# Shaping a nanobody against aspartate 1-decarboxylase

Target, bacterial aspartate 1-decarboxylase: MQKQMLGGKIHRVTVTEACIDYPGSITIDKKLMDAADILPHEKVLIANLNNGSRIESYAIPGPAGSGVICLNGGAAKHGKAGDIIIILTFVVLTAAEAKRHKPKVVYVDAENRVVRRGK

Starting nanobody, numbered sequentially along the chain: QVQLVESGGGMVQPGGSLRLSCAASGFPVSSRGMSWVRRAPGKGPEWVSTIFSQNGIINYADSVKGRFTISRDNAKNTLYLQMNSLKPEDTALYYCAAEGEYDFLGHWGQGTQVTVSS

The two are predicted to dock like this:
Amino acid sequence: MQKQMLGGKIHRVTVTEACIDYPGSITIDKKLMDAADILPHEKVLIANLNNGSRIESYAIPGPAGSGVICLNGGAAKHGKAGDIIIILTFVVLTAAEAKRHKPKVVYVDAENRVVRRGK
Amino acid sequence: QVQLVESGGGMVQPGGSLRLSCAASGFPVSSRGMSWVRRAPGKGPEWVSTIFSQNGIINYADSVKGRFTISRDNAKNTLYLQMNSLKPEDTALYYCAAEGEYDFLGHWGQGTQVTVSS
Repeated sequence: MQKQMLGGKIHRVTVTEACIDYPGSITIDKKLMDAADILPHEKVLIANLNNGSRIESYAIPGPAGSGVICLNGGAAKHGKAGDIIIILTFVVLTAAEAKRHKPKVVYVDAENRVVRRGK
Repeated sequence: QVQLVESGGGMVQPGGSLRLSCAASGFPVSSRGMSWVRRAPGKGPEWVSTIFSQNGIINYADSVKGRFTISRDNAKNTLYLQMNSLKPEDTALYYCAAEGEYDFLGHWGQGTQVTVSS
């Protein structure tokens, strides 16, 4: 038996741009992708806290440290600059693997930079 | 079609200031994310700053925060980088870059050299 488990989560990032005319994707600051273990072209689920939309897309890396979060193509119909979103990936694991699995959850500041939580 | 031409580089002593300009043609600078990227001798590209197109968000690399200011003049279709309190480690070839369809740093100019030495 295999289970779909949360792999990575980028929690409450601010959309920096929405570009309807670009090929469909989401551009994500490379530092955020690395922290959440999200690979280029990996499938992501995007949940928009401002409008309630949930969509699937794939990740494209943006300049590391830039804070870029850009909704491209059809994804741009589901959000705008300033919206707060959650970006999720899911992994397929055996039940035994799932018992040992810990998702990689990333929190950010107002500039979309990774924040370390205190002890 | 898209063209970016940087200018304003030069030699300056530590603690000095320079203002870089990037003249854009083929698109409005207000319509795309615009960035400065630099390459120090013997090193790969380092992202410096971005001004995003749609809600005025501006971000800086930690190494330049508080010293550098990115801005644009839409009437002149020009991007700027005001560099204050310059240090020897700021010595680099500075590029203007515009957001493209496939890469956020999709279009690049030829660069302008900034040299900081005593």

All structures and binding effects described here are computed predictions rather than laboratory measurements.

## CDR3 and the target's Tyr22

The binder's Glu101, in CDR3, rests against target Tyr22. Should changing Glu101 to Ser be avoided?

Prediction: Yes, computed binding drops sharply, and no reliable complex emerges. Serine may be too short to reach the tyrosine ring. The starting design remains the parent, the best design so far, on which each step builds.

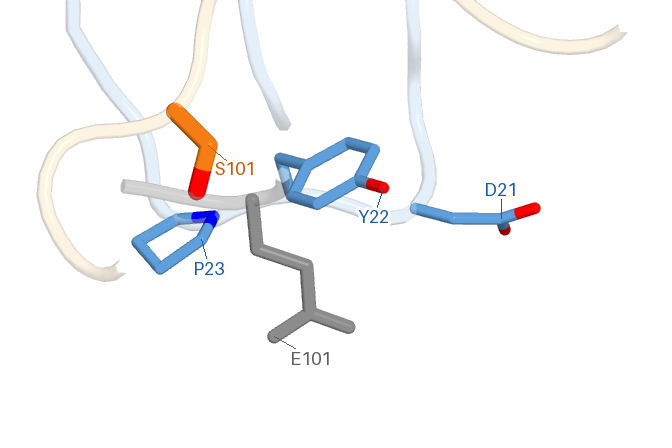
Glu101 to Ser, with the old side chain gray, the new one orange, and target Asp21, Tyr22 and Pro23 blue. These views use one predicted model apiece and draw its polar contacts as dashes; a bond that most other predictions lack is treated as absent in the text.

This step changes Ser53 to Asn, Glu101 to Ile and Leu105 to Phe. Ser53, in CDR2, hydrogen-bonds to target Glu17, while the two CDR3 residues touch target Tyr22 and Pro63, respectively. Does the variant bind more tightly than the parent?

Prediction: No; modelled binding is far weaker. The nanobody cannot be placed with confidence, and no single change can be blamed.

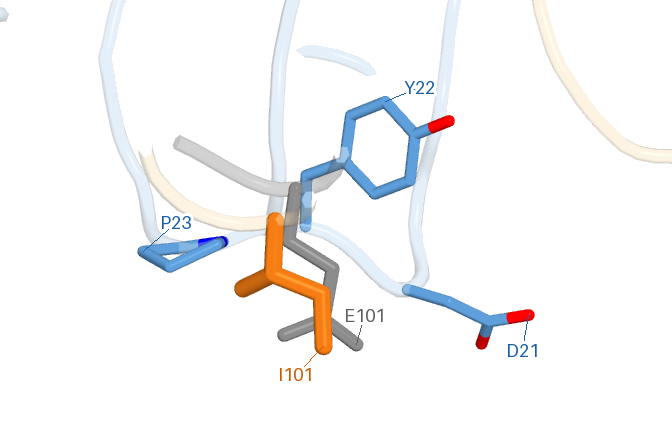
Glu101 to Ile, beside target Asp21, Tyr22 and Pro23.

## CDR2, between the target's Ala18 and Ser66

In CDR2, Asn59 lies against target Ser66 and hydrogen-bonds to its backbone. Would the Asn59 to His variant outcompete the parent?

Prediction: Yes, plausibly by a wide margin, and His59 is carried forward. It keeps the hydrogen bond and now meets target Gly67 and Glu111. Its flat ring probably covers these loops better than a small amide does.

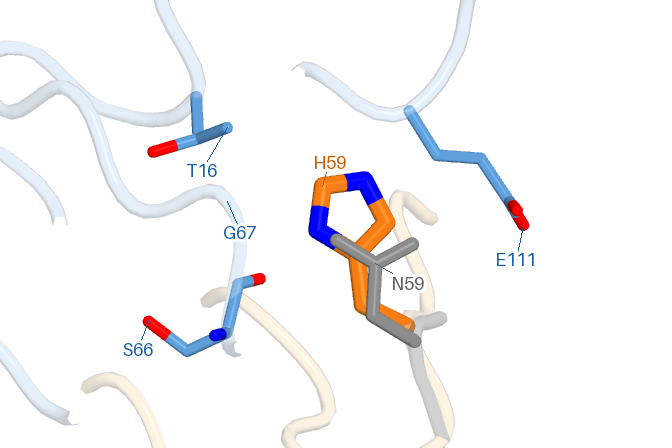
Asn59 to His, near target Ser66, Gly67 and Glu111.

Gln54, also in CDR2, touches target Glu17 and hydrogen-bonds to the backbone of target Ala18. Does Gln54 to Ile impair binding?

Prediction: Yes, predicted binding is badly impaired. Ile54 finds no lasting contact, and neighboring Asn55 loses its hold on target Ala81. The likely cause is that a hydrocarbon side chain cannot replace the amide's hydrogen bond.

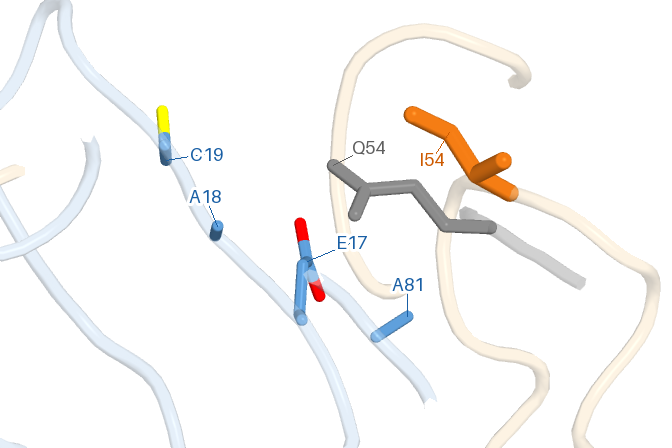
Gln54 to Ile, near target Glu17, Ala18 and Ala81.

His59 contacts the target's Ser66 backbone, Gly67 and Glu111. Is binding diminished in the His59 to Tyr variant?

Prediction: No, it is expected to be about the same, and the parent stays. Tyr59 loses the hydrogen bond but touches target Thr16, Gly67 and Glu111, suggesting that ring packing matters more here than that bond.

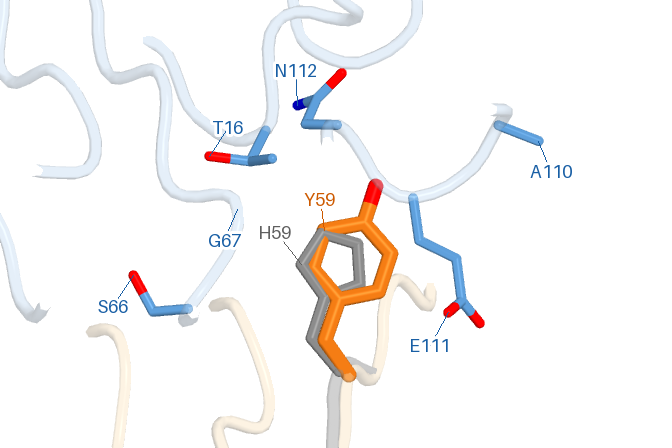
His59 to Tyr, among target Thr16, Gly67 and Glu111.

Now take His59 to Ser, Gly100 to Trp and Leu105 to Tyr. His59 holds the target's Ser66 loop, Gly100 in CDR3 grazes target Tyr22, and Leu105 leans on target Pro63. Good idea or bad idea for binding?

Prediction: Bad idea; computed binding falls steeply, leaving no trustworthy arrangement to inspect. Losing the ring at 59 or crowding CDR3 could each contribute.

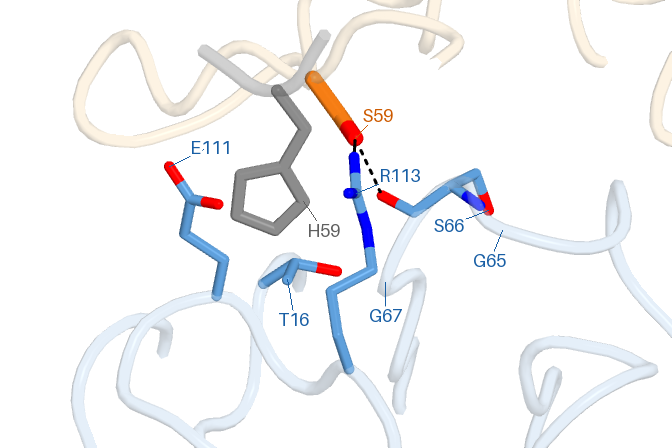
His59 to Ser, near target Ser66, Gly67 and Glu111.

His59 covers target Gly67 and Glu111, while Tyr102 in CDR3 sits against target Pro23. Should pairing His59 to Asn with Tyr102 to Glu be avoided?

Prediction: Yes, modelled binding drops greatly. Asn59 keeps only target Ser66, and Glu102 just brushes target Pro23 and Ile60. Given the earlier gap between Asn and His, position 59 could explain much of the loss.

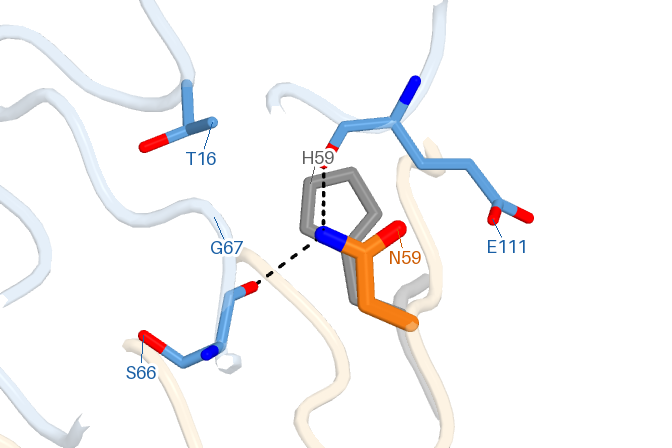
His59 to Asn, near target Ser66, Gly67 and Glu111.

## CDR3 and the surface around the target's Asn72

Glu99, in CDR3, touches target Tyr22 and lies near the likewise negative target Glu17; Tyr102 contacts target Pro23. With Glu99 to Lys and Tyr102 to Glu, does the nanobody bind more tightly than the parent?

Prediction: Yes, it is predicted to bind more tightly, and both changes are kept. Lys99 lies along target Cys19, Tyr22 and Cys70 and hydrogen-bonds to target Asn72, while Glu102 hardly reaches target Ile60. Relieved charge repulsion and the new bond plausibly help, though neither change is tested alone.

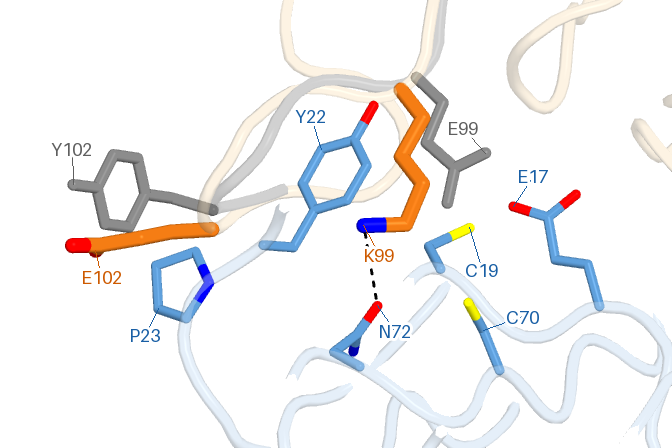
Glu99 to Lys and Tyr102 to Glu, with target Glu17, Tyr22, Pro23 and Asn72.

Next come Ile57 to Arg in CDR2, Lys99 to Arg and Glu101 to Trp. In the parent, Ile57 touches target Thr16, Lys99 bonds to target Asn72, and Glu101 meets target Pro23. Would this variant outcompete the parent?

Prediction: Yes, plausibly it would, and all three changes are carried forward. Arg57 still touches target Thr16, Arg99 keeps target Tyr22 and Asn72, and Trp101 spans target Tyr22 and Pro23. A broad indole should suit those two rings, but the credit belongs to the set.

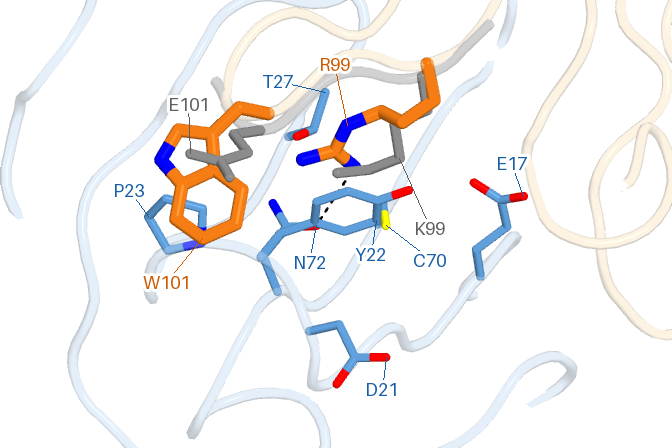
Lys99 to Arg and Glu101 to Trp, with target Tyr22, Pro23 and Asn72.

Arg99 rests on target Tyr22 and hydrogen-bonds to target Asn72. Does Arg99 to Ile impair binding?

Prediction: Yes, computed binding suffers severely. Ile99 touches only target Val68, and the binder's Arg57 and His59 also lose contacts. The position seems to need a long hydrogen-bond donor.

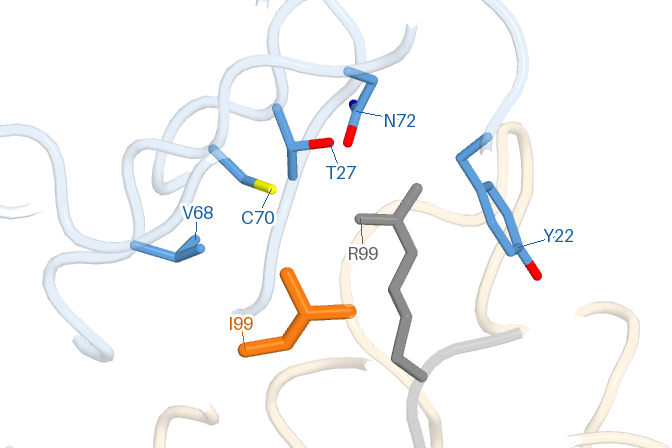
Arg99 to Ile, near target Tyr22, Val68 and Asn72.

Glu102 only skims target Tyr58 and Ile60. Is binding diminished in the Glu102 to Val variant?

Prediction: No, predicted binding holds about level, and the parent keeps Glu102. Valine settles against target Ile60 with no clear benefit, so this position is probably peripheral.

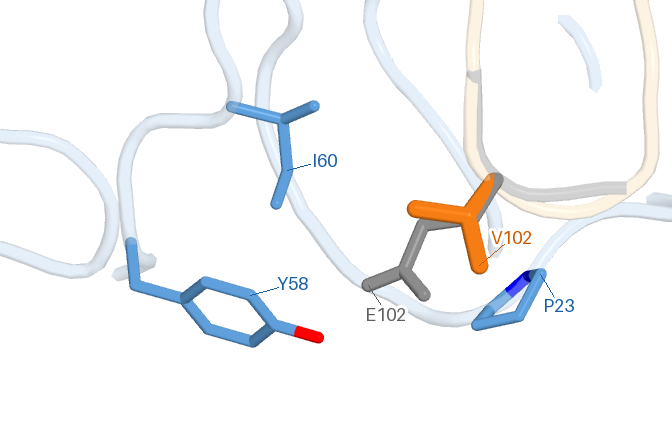
Glu102 to Val, near target Pro23, Tyr58 and Ile60.

## CDR2 along the target's Glu17 strand

Gln54 touches target Glu17 and Ala81 and bonds to the target's Ala18 backbone. Is Gln54 to Tyr a good or bad idea for binding?

Prediction: Bad idea; expected affinity falls a long way. Tyr54 retains only target Ala81, and the binder's Asn55 loses its hydrogen bond to that residue. As with isoleucine, bulk appears to be no substitute for a well-placed amide.

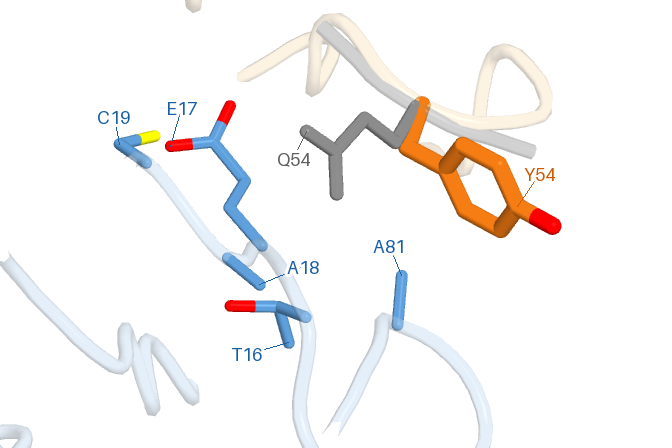
Gln54 to Tyr, near target Glu17, Ala18 and Ala81.

Phe52 covers target Thr16, Glu17 and Val68; Ser53 bonds to target Glu17 through backbone and side chain; Leu105 meets target Pro63. Should combining Phe52 to Tyr, Ser53 to Ile and Leu105 to Phe be avoided?

Prediction: Yes, modelled binding drops heavily. Tyr52 and Phe105 keep the old contacts, but target Glu17 loses its hydrogen bonds from binder position 53 and from Gly33 in CDR1. That casts suspicion on Ile53 without isolating it.

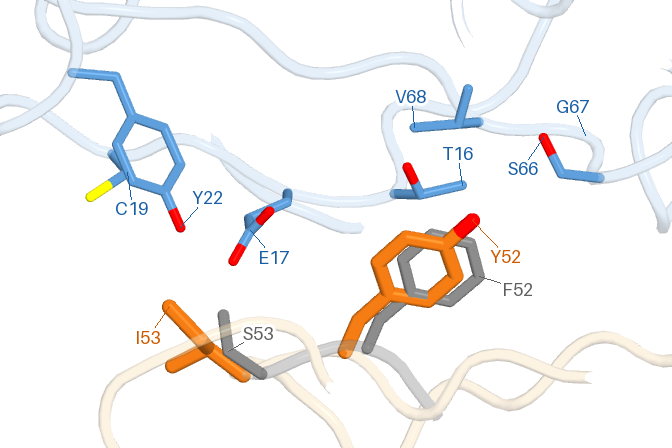
Phe52 to Tyr and Ser53 to Ile, with target Thr16, Glu17 and Val68.

## CDR3 and the target's Pro63 and Val68

Phe104, in CDR3, lies across target Pro63 and Val68. Does the Phe104 to Val variant bind more tightly than the parent?

Prediction: No; computed binding is much weaker. Val104 touches target Thr27, Gly62 and Pro63 but misses target Val68, presumably being too small to bridge this hydrophobic patch.

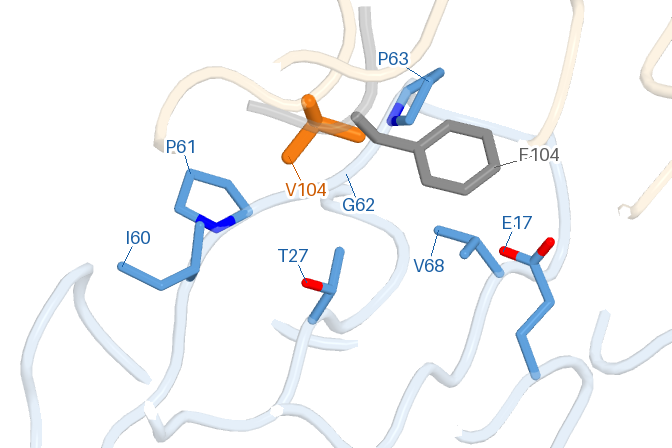
Phe104 to Val, near target Thr27, Gly62, Pro63 and Val68.

Consider Arg57 to Ile, His59 to Asn and Phe104 to Trp. The outgoing residues touch the target at Thr16, around Gly67, and at Pro63 and Val68, respectively. Would this variant outcompete the parent?

Prediction: No, plausibly it would lose. Ile57 keeps its contact, and Trp104 adds target Glu17, Thr27 and Cys70, but Asn59 gives up target Gly67 and Glu111. The return to Asn may account for the decline, leaving tryptophan's own effect unsettled.

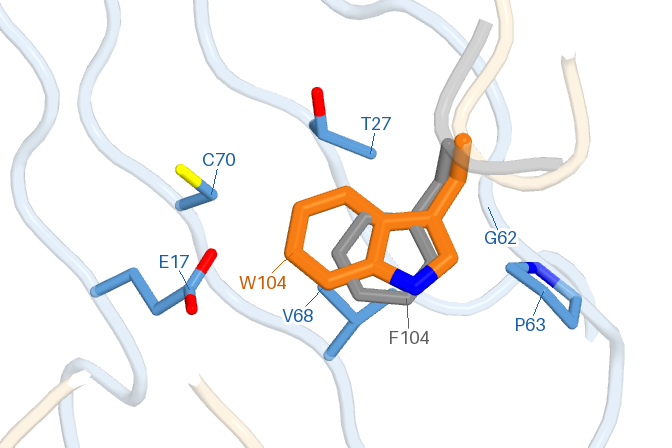
Phe104 to Trp, among target Glu17, Thr27, Pro63, Val68 and Cys70.

Gln54 bonds to target Ala18, Arg99 bonds to target Asn72, and Trp101 covers target Tyr22 and Pro23. Do Gln54 to Ile, Arg99 to His and Trp101 to Phe together impair binding?

Prediction: Yes, predicted binding is greatly impaired. Ile54 disengages, His99 trades its bond for one to target Glu17, and Phe101 reaches only target Tyr22. Ile54 is costly alone in an earlier parent, so it may be enough to explain this.

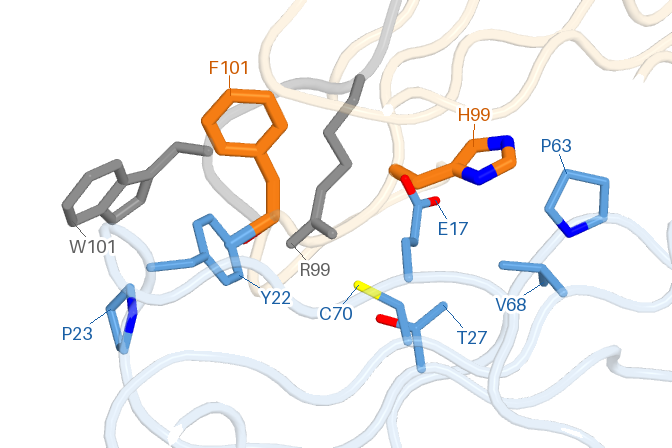
Arg99 to His and Trp101 to Phe, with target Glu17, Tyr22 and Pro23.

Phe104 bridges target Pro63 and Val68 with its ring. Is binding diminished in the Phe104 to Leu variant?

Prediction: Yes, modelled binding is strongly diminished. Leu104 makes no stable contact, and the binder's Trp101 and Leu105 slip off target Pro23 and Pro63, although Arg99 gains a salt bridge to target Glu17. Together with valine, this suggests that hydrophobicity is not enough without the ring's size and shape.

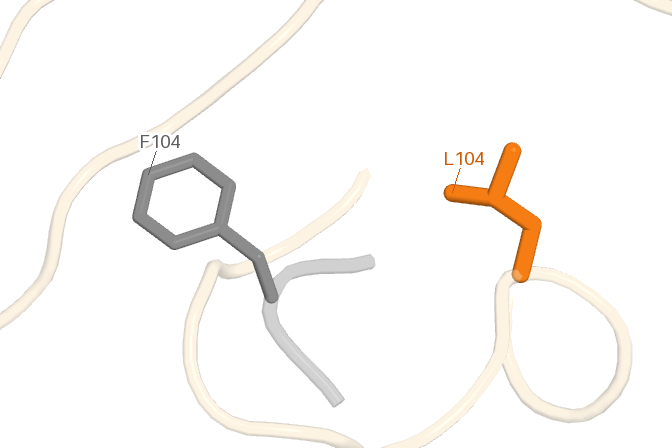
Phe104 to Leu, with the old binder laid onto the new pose and no target residue close enough to draw.

## The whole interface

The best design overall is the parent formed by adding Arg57, Arg99 and Trp101 to His59 and Glu102. It is predicted to bind far better than the start, with a confidently modelled interface.

Its sequence: QVQLVESGGGMVQPGGSLRLSCAASGFPVSSRGMSWVRRAPGKGPEWVSTIFSQNGRIHYADSVKGRFTISRDNAKNTLYLQMNSLKPEDTALYYCAARGWEDFLGHWGQGTQVTVSS

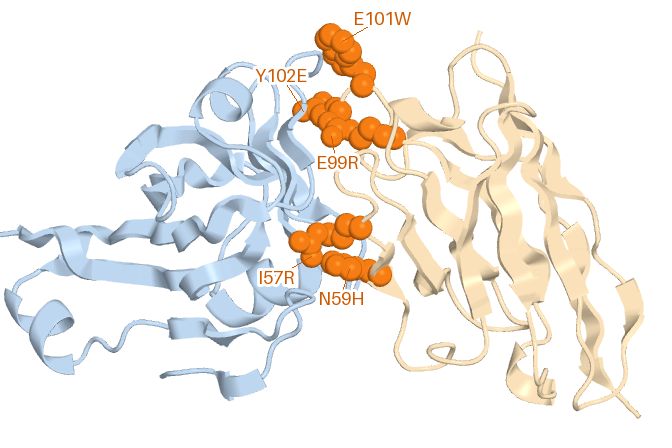
The final complex, with the target pale blue, the binder pale orange, and side chains that differ from the start as orange spheres.

In CDR2, the predictions favor polar groups that hydrogen-bond to the target's Glu17, Ala18 and Ala81: Ser53, Gln54 and Asn55, with the clearest evidence for Gln54. They also favor a ring, His or Tyr, at binder position 59. Phe52 and the framework's Trp47, Tyr60, Asp62 and Lys65 add contacts whose individual worth is untested.

In CDR3, they favor a long, positive donor at 99 to reach target Asn72, and Phe at 104 over target Pro63 and Val68. Trp101 and Arg57 are supported only in combination, while position 102 accepts Glu or Val. The predictions argue against Ile or Tyr at 54, Asn at 59, Ile at 99, Ser at 101, and Val or Leu at 104.